Side-chain changes in a nanobody designed against a DUF6883 domain

The target is a bacterial protein containing a DUF6883 domain, and the sequence used here may represent just one domain of it.

Target sequence: MLLPADARIAPEKITDYLLRPRDEHDKSRFLALAGYTVRDANRLEQDIRMQLLPLAAVHAGEDRYGWRYIIRGRLTGPNGRALSVLSVWMTEKATGVTKFITLYSDR

The site spans several strands and the neighboring helical and loop segments, and it mixes hydrophobic and aromatic side chains with charged ones. The binder is a nanobody of 121 residues, which meets the site with its three variable loops, CDR1, CDR2 and CDR3, and with part of its framework.

Starting nanobody sequence: QVQLVESGGALVQPGGSLRLSCAASGFTDSFDNDHWYRQAPGKEREWVAGIVSFLGIIKYEDSVKGRFTISRDDARNTVYLQMNSLKPEDTAVYYCAKEVDYPDSAPYAYWGQGTQVTVSS

Structure prediction before any mutation:
């Protein structure tokens, strides 16, 4: 199945989570392998939207907040390297809005 | 109030086995991710293993692959780390972390107090 093309990718997810170095659950070192730095927030958002969001989504679960989906795919970054990625999305029950949640290395 | 309590840390000889447990209490919702971290004296905390709870996807740090197994018992809201073939370099305080991913913000993580694992002759 396909998720809506207008799914939300919150800017704070990009700047305050994915690209921010963290002591735990750090995504920034993984994304740096493809050349993403803190200055590449707009590029990362567009790459997730253009390279992952259009791919087939698999229903992966439901809780009281919403329906969760995964999209597996490749994410090619600014340095031309492609990462194998599992992205997680949720359609919220309260709003009906589909939103990006997180991503993992899919090696 | 959410609390995480680790148990099972002990002194063992090289080659031995231990099973760590992390019991969660004081919450009403499932956590999205379960993780084990460890910190040896004088070193940075390092990630060891993780479960994406609703997907059942399990990942391990390379140095523990094949020796450690993470698992979860949803009915008891408890996460386990089975550690086999223990080596002196596995000596550390082991922490569990439970993370909740929210749509519009960075994830929030709950941490336990840690349990000491010592591997020595």
């Amino acid at each position: 199945m396909l998720l809506p093309a207008d799914a939300r990718i919150a800017p704070e997810k990009i700047t305050d989570y994915l690209l921010r170095p963290r002591d735990e659950h750090d995504k920034s070192r993984f994304l740096a392998l493809a050349g993403y730095t803190v200055r590449d927030a707009n590029r990362l958002e567009q790459d997730i939207r253009m390279q992952l969001l259009p791919l087939a989504a698999v229903h992966a679960g439901e809780d009281r907040y919403g329906w969760r989906y995964i999209i597996r795919g490749r994410l090619t970054g600014p340095n031309g390297r492609a990462l194998s990625v599992l992205s997680v999305w949720m359609t919220e029950k309260a709003t009906g809005v589909t939103k990006f949640i997180t991503l993992y290395s899919d090696r | 109030q959410v609390q995480l309590v680790e148990s099972g840390g002990a002194l063992v000889q090289p080659g031995g086995s231990l099973r760590l447990s992390c019991a969660a209490s004081g919450f009403t919702d499932s956590f999205d991710n379960d993780h084990w971290y460890r910190q040896a004296p004088g070193k940075e905390r390092e990630w060891v293993a993780g479960i994406v709870s609703f997907l059942g996807i399990i990942k391990y740090e390379d140095s523990v692959k094949g020796r450690f197994t993470i698992s979860r018992d949803d009915a008891r809201n408890t996460v386990y780390l089975q550690m086999n073939s223990l080596k002196p370099e596995d000596t550390a305080v082991y922490y569990c972390a439970k993370e909740v991913d929210y749509p519009d913000s960075a994830p929030y993580a709950y941490w336990g107090q840690g349990t000491q694992v010592t591997v020595s002759s």

Residues are numbered sequentially along each chain, not by an antibody scheme. All structures and outcomes described here are computed predictions about the interface, not measurements. Each trial makes one mutation in the running best, which at first is the starting design.

Trial 1 makes F54T, which the calculations indicate is neutral toward complex formation. In CDR2, F54 rests against target A60, R68 and V88, whereas the smaller threonine finds no steady partner. New contacts elsewhere, including a salt bridge from binder D104 to target R8, may offset the loss. The mutation is not kept.

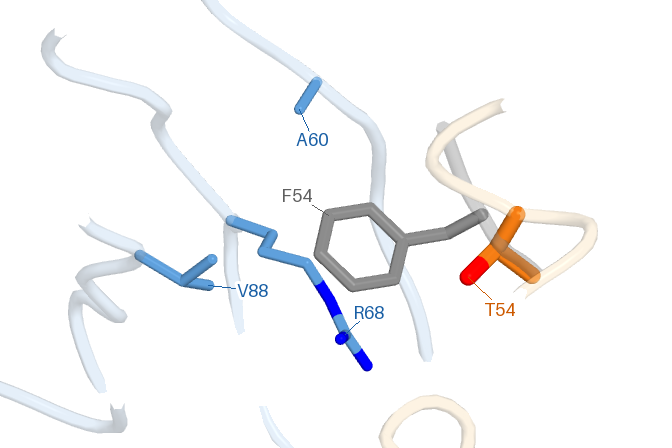
F54T beside target A60, R68 and V88, with the old side chain in gray, the new one in orange and target residues in blue. Here and below, any dashes link polar atoms that lie close in one sampled model; only those that persist from model to model count as bonds in the text.

In trial 2, given S105L, predicted binding stays level. This CDR3 residue hydrogen-bonds to target K13 through its backbone, which leucine does too, and the larger side chain adds no contact. Serine stays.

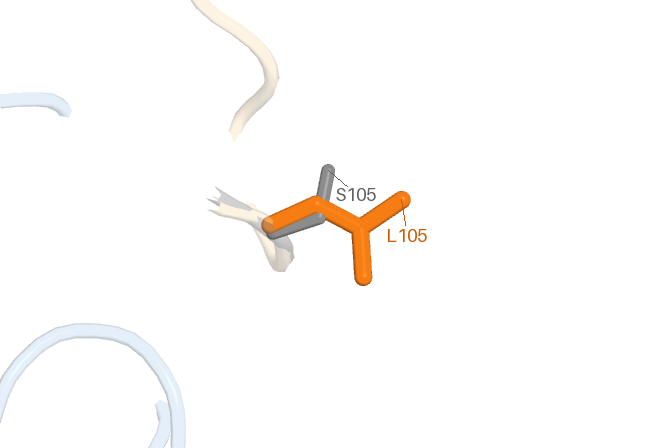
S105L, with no target residue near enough to be drawn.

Under P107D, in trial 3, the interface is expected to become weaker. P107 in CDR3 lies against the ring of target Y17, a nonpolar pairing that a carboxylate would probably reproduce poorly. The variant cannot be placed reliably on the target, so this explanation is an inference.

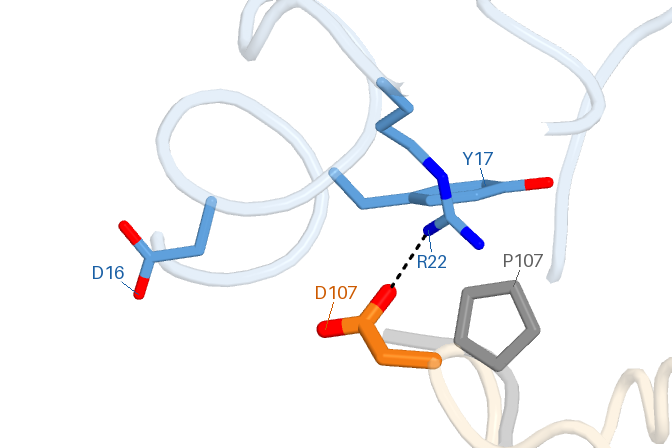
P107D with target D16, Y17 and R22.

Trial 4 makes D104F, and judged against the running best, the variant's modelled hold is looser. D104 in CDR3 forms a salt bridge with target K99, although it also lies near the like charge of target E92. Phenylalanine cannot make that bridge, a plausible cost, but its own contacts are too uncertain to describe.

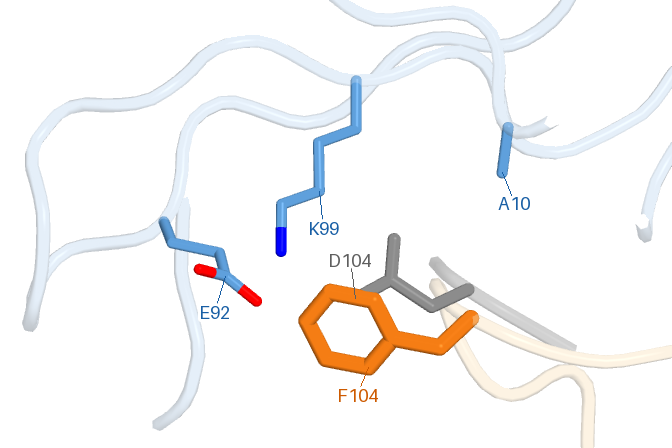
D104F with target A10, E92 and K99.

Trial 5 is P107L: a worse binder, by prediction. No dependable pose emerges. Since leucine is nonpolar, hydrophobicity alone seems unable to replace proline against target Y17.

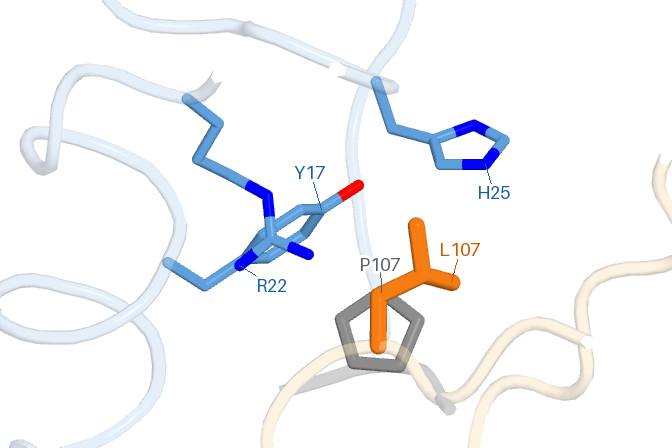
P107L with target Y17, R22 and H25.

Trial 6 evaluates P107Y, and the computed effect on binding is unfavorable. Tyrosine could in principle stack with target Y17, but again the placement is unresolved. With charged, aliphatic and aromatic replacements all faring worse, proline's compact shape or its restraint of the loop probably matters. The starting design remains the running best.

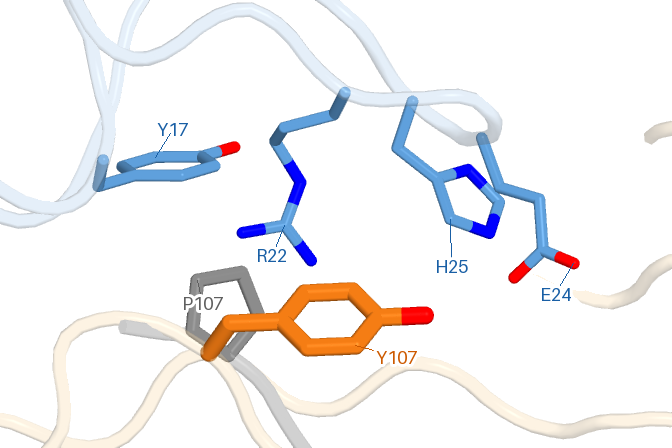
P107Y with target Y17, R22, E24 and H25.

For trial 7, the calculations indicate that D29E neither favors nor disfavors the complex. The longer acid in CDR1 preserves the salt bridge with target R64 and also lies against that arginine. The extra contact brings no evident benefit, and the mutation is set aside.

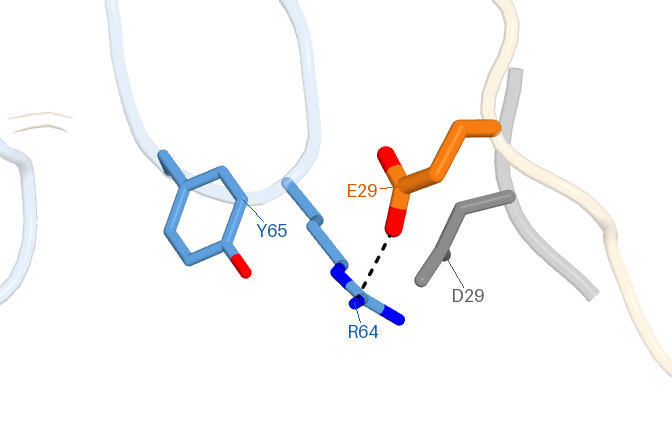
D29E with target R64 and Y65.

With D32E, in trial 8, predicted binding holds steady. D32 in CDR1 pairs with target R68 but sits close to the negatively charged target D63, while glutamate has no lasting contact. Losing an attraction and a repulsion together may roughly cancel out. Aspartate is retained.

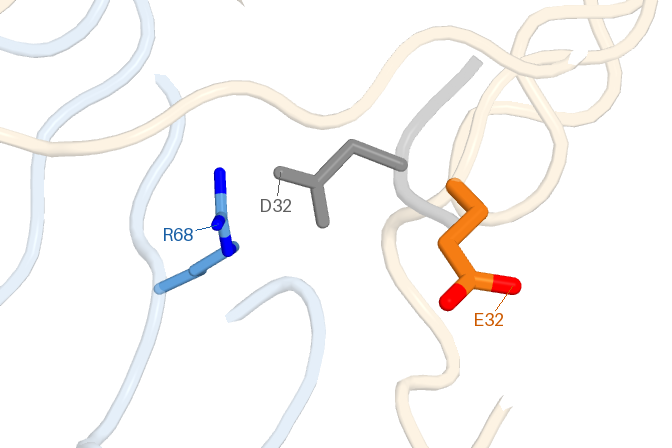
D32E with target R68.

Under N33M, in trial 9, the modelled interface becomes neither stronger nor weaker. This CDR1 position trades a hydrogen bond to target Y104 for packing against the same residue, and binder D29 switches its salt bridge from target R64 to R68. The exchanges appear about even, and the running best is unchanged.

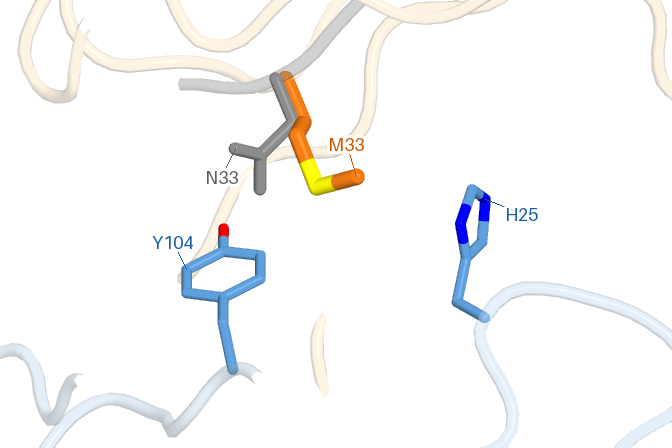
N33M with target H25 and Y104.

Trial 10 makes D101H, whose predicted hold on the target is firmer than that of the running best. Aspartate at this CDR3 position touches only target I101, whereas histidine also reaches target Y17 and T102. A largely neutral ring probably suits this partly nonpolar surface better than a carboxylate, which is costly to remove from water. Binder L55 also shifts from target A60 to L86 and Y104. D101H is carried forward.

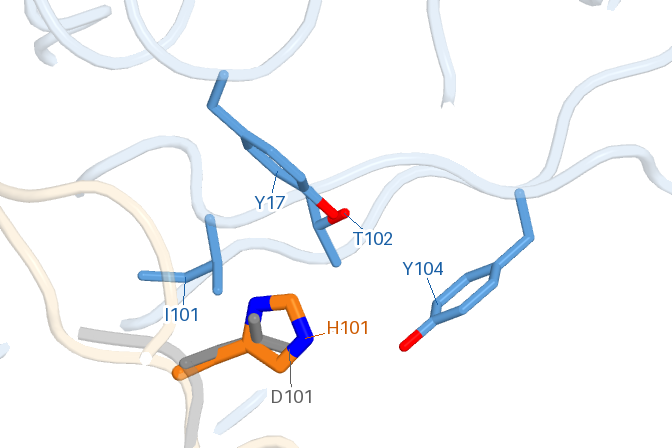
D101H with target Y17, I101, T102 and Y104.

Trial 11 is P103Y: no change in predicted binding. In the new running best, P103 in CDR3 contacts target Y65 and E92. Tyrosine hydrogen-bonds to the backbone of target Y65 and lies along M90, E92 and K99, but binder Y102 loses its own contact with target Y65, perhaps offsetting the gain. Proline stays.

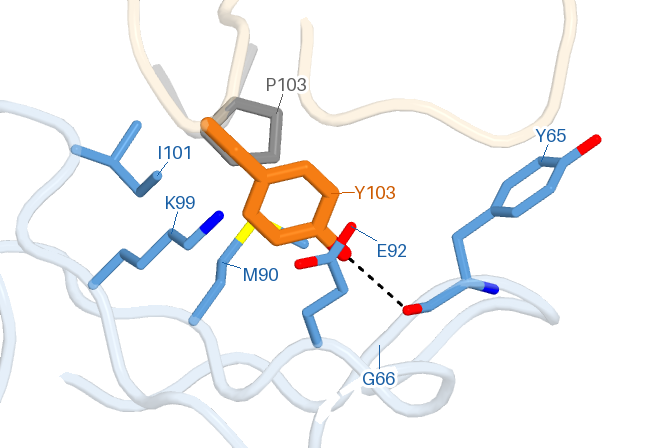
P103Y with target Y65, M90, E92 and K99 among the residues drawn.

Trial 12 evaluates D29S, and the computed verdict on binding is favorable. With D101H present, binder D29 no longer has a steady partner, and serine only grazes target D63. Direct contacts do not explain the gain, although removing a negative charge near an acidic target residue may help. The running best is now D29S/D101H.

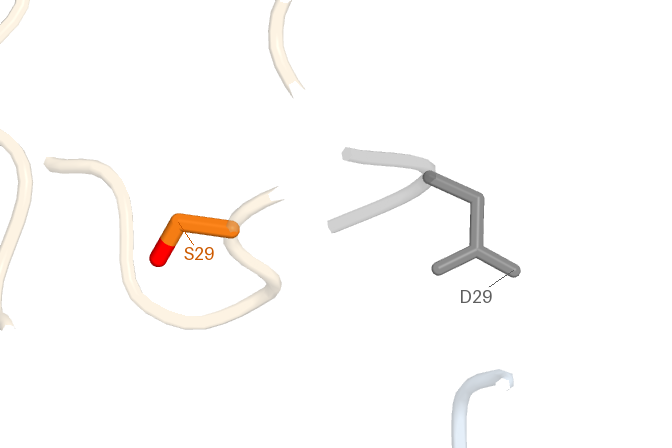
D29S, with the old binder laid onto the new pose and no target residue near enough to be drawn.

In trial 13, the calculations indicate that F31A disfavors complex formation. In the current running best, F31 of CDR1 nestles against target R68, V88, M90 and I101. Alanine keeps none of these contacts, which suggests that this largely hydrophobic patch needs a sizeable side chain to cover it.

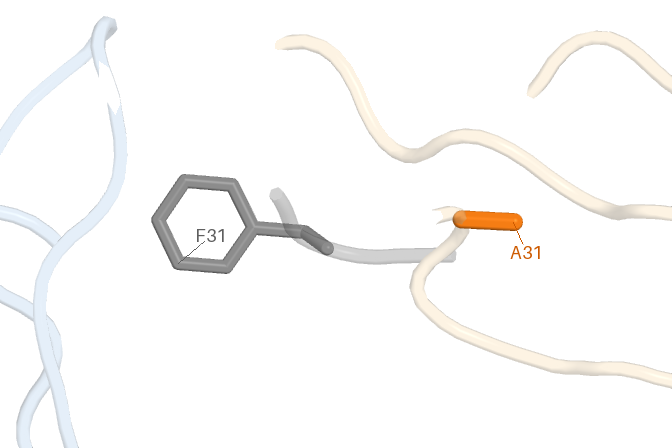
F31A, with the old binder superposed on the new pose and no target residue close enough to show.

Trial 14 makes P103Y in the D29S/D101H background, and predicted binding stays level. Here proline contacts target M90, K99 and I101. Tyrosine again bonds to the backbone of target Y65 and packs more broadly, but binder F31 parts from target R68, and binder I57 from target Y104. Local gains again seem balanced by losses elsewhere, and the mutation is not kept.

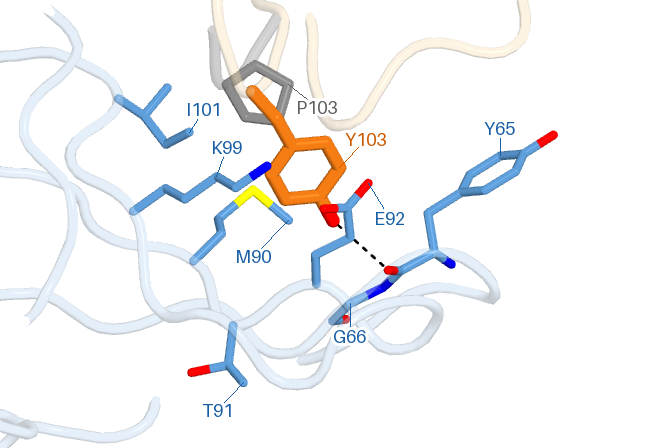
P103Y amid target Y65, G66, M90, T91, E92, K99 and I101.

Under I57M, in trial 15, the interface is expected to be about as strong as before. I57 in CDR2 leans on target Y104, which the more flexible methionine only brushes. Close packing at this position appears to matter little, and isoleucine remains.

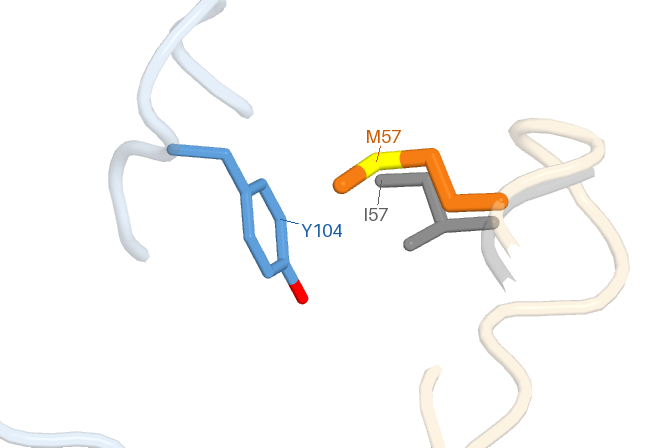
I57M with target Y104.

Trial 16 makes A106F, and compared with the running best, the modelled hold is looser. Alanine in CDR3 lightly touches target D16 and Y17, and phenylalanine presses against both. However, binder E99 loses a salt bridge with target R22, and binder I57 leaves target Y104. Accommodating the bulky ring may disturb the wider fit.

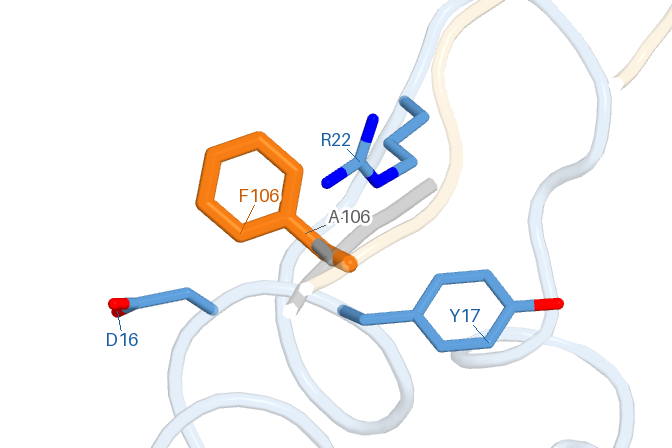
A106F with target D16, Y17 and R22.

Trial 17 is P103K: a worse binder in the calculations. Proline's packing against target M90, K99 and I101 disappears, and the backbone hydrogen bond to target K13 passes from binder Y102 to the new lysine. The loop appears to rearrange, and a positive charge near target K13 and K99 may add to the cost.

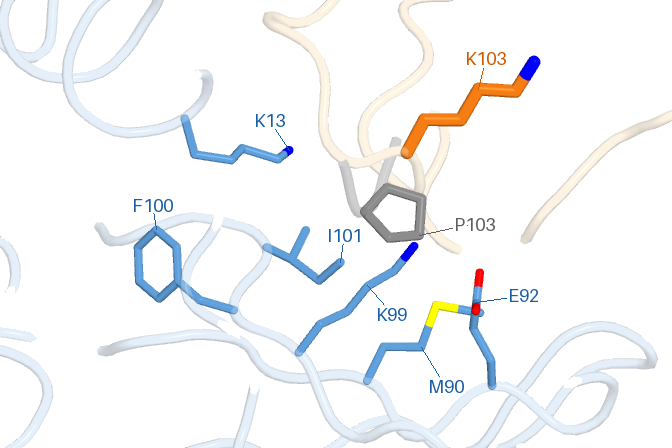
P103K with target K13, M90, E92, K99, F100 and I101.

Trial 18 evaluates N33P, and the predicted effect on binding is favorable. Proline gives up asparagine's hydrogen bond to target Y104 and scarcely touches that residue, while the salt bridge from binder E99 to target R22 is lost. The contacts therefore do not account for the result. Proline may instead hold CDR1 in a shape suited to the site. N33P joins the running best.

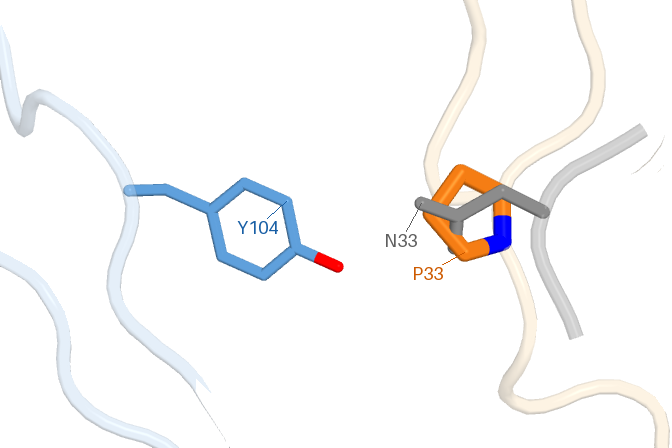
N33P with target Y104.

In trial 19, the calculations indicate that P103D disfavors the complex. Proline sits against target M90 and K99, whereas aspartate merely skims target K13 and K99. The backbone hydrogen bond of binder Y102 also moves from target K13 to K99. Since both charges fare worse here and tyrosine is tolerated, the position seems to need a ring or similar packing surface. Proline is retained.

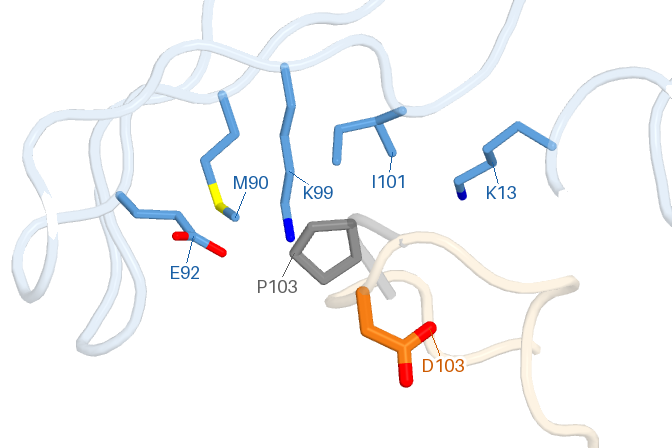
P103D with target K13, M90, E92, K99 and I101.

The best design overall is D29S/N33P/D101H. It is predicted to bind far better than the starting design, and its interface is modelled with moderate confidence.

Final nanobody sequence: QVQLVESGGALVQPGGSLRLSCAASGFTSSFDPDHWYRQAPGKEREWVAGIVSFLGIIKYEDSVKGRFTISRDDARNTVYLQMNSLKPEDTAVYYCAKEVHYPDSAPYAYWGQGTQVTVSS

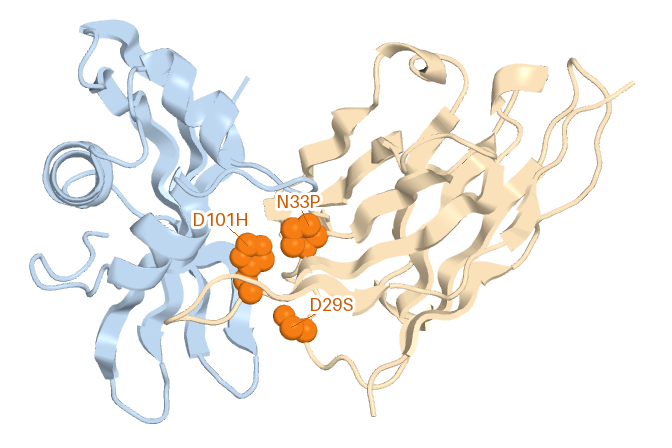
The whole final complex, with the target in pale blue, the binder in pale orange and the D29S/N33P/D101H side chains as orange spheres.

Against this target, the predictions favor a CDR3 that presents compact rings: histidine at 101 against target Y17, I101 and T102, proline at 103 against target M90 and K99, and proline at 107 against target Y17. They also favor keeping the acid at binder position 104, which pairs with target R8 and K99, while the loop's backbone hydrogen-bonds to target K13. In CDR1 they favor a large hydrophobic side chain at 31, where phenylalanine finally lies along target G61, E62, D63 and R68, together with serine at 29 and proline at 33, whose benefits seem indirect.

The rest of the modelled interface rests on nonpolar CDR2 residues covering target A60, I70, L86, V88 and Y104, and on binder H35, Y37, R45, E99 and W111 around target E24 and H25, although most of these binder positions are untested. The changes to avoid, according to the predictions, are a charge at binder position 103, a bulky ring at 104 or 106, the replacement of P107, and trimming F31 to a small side chain.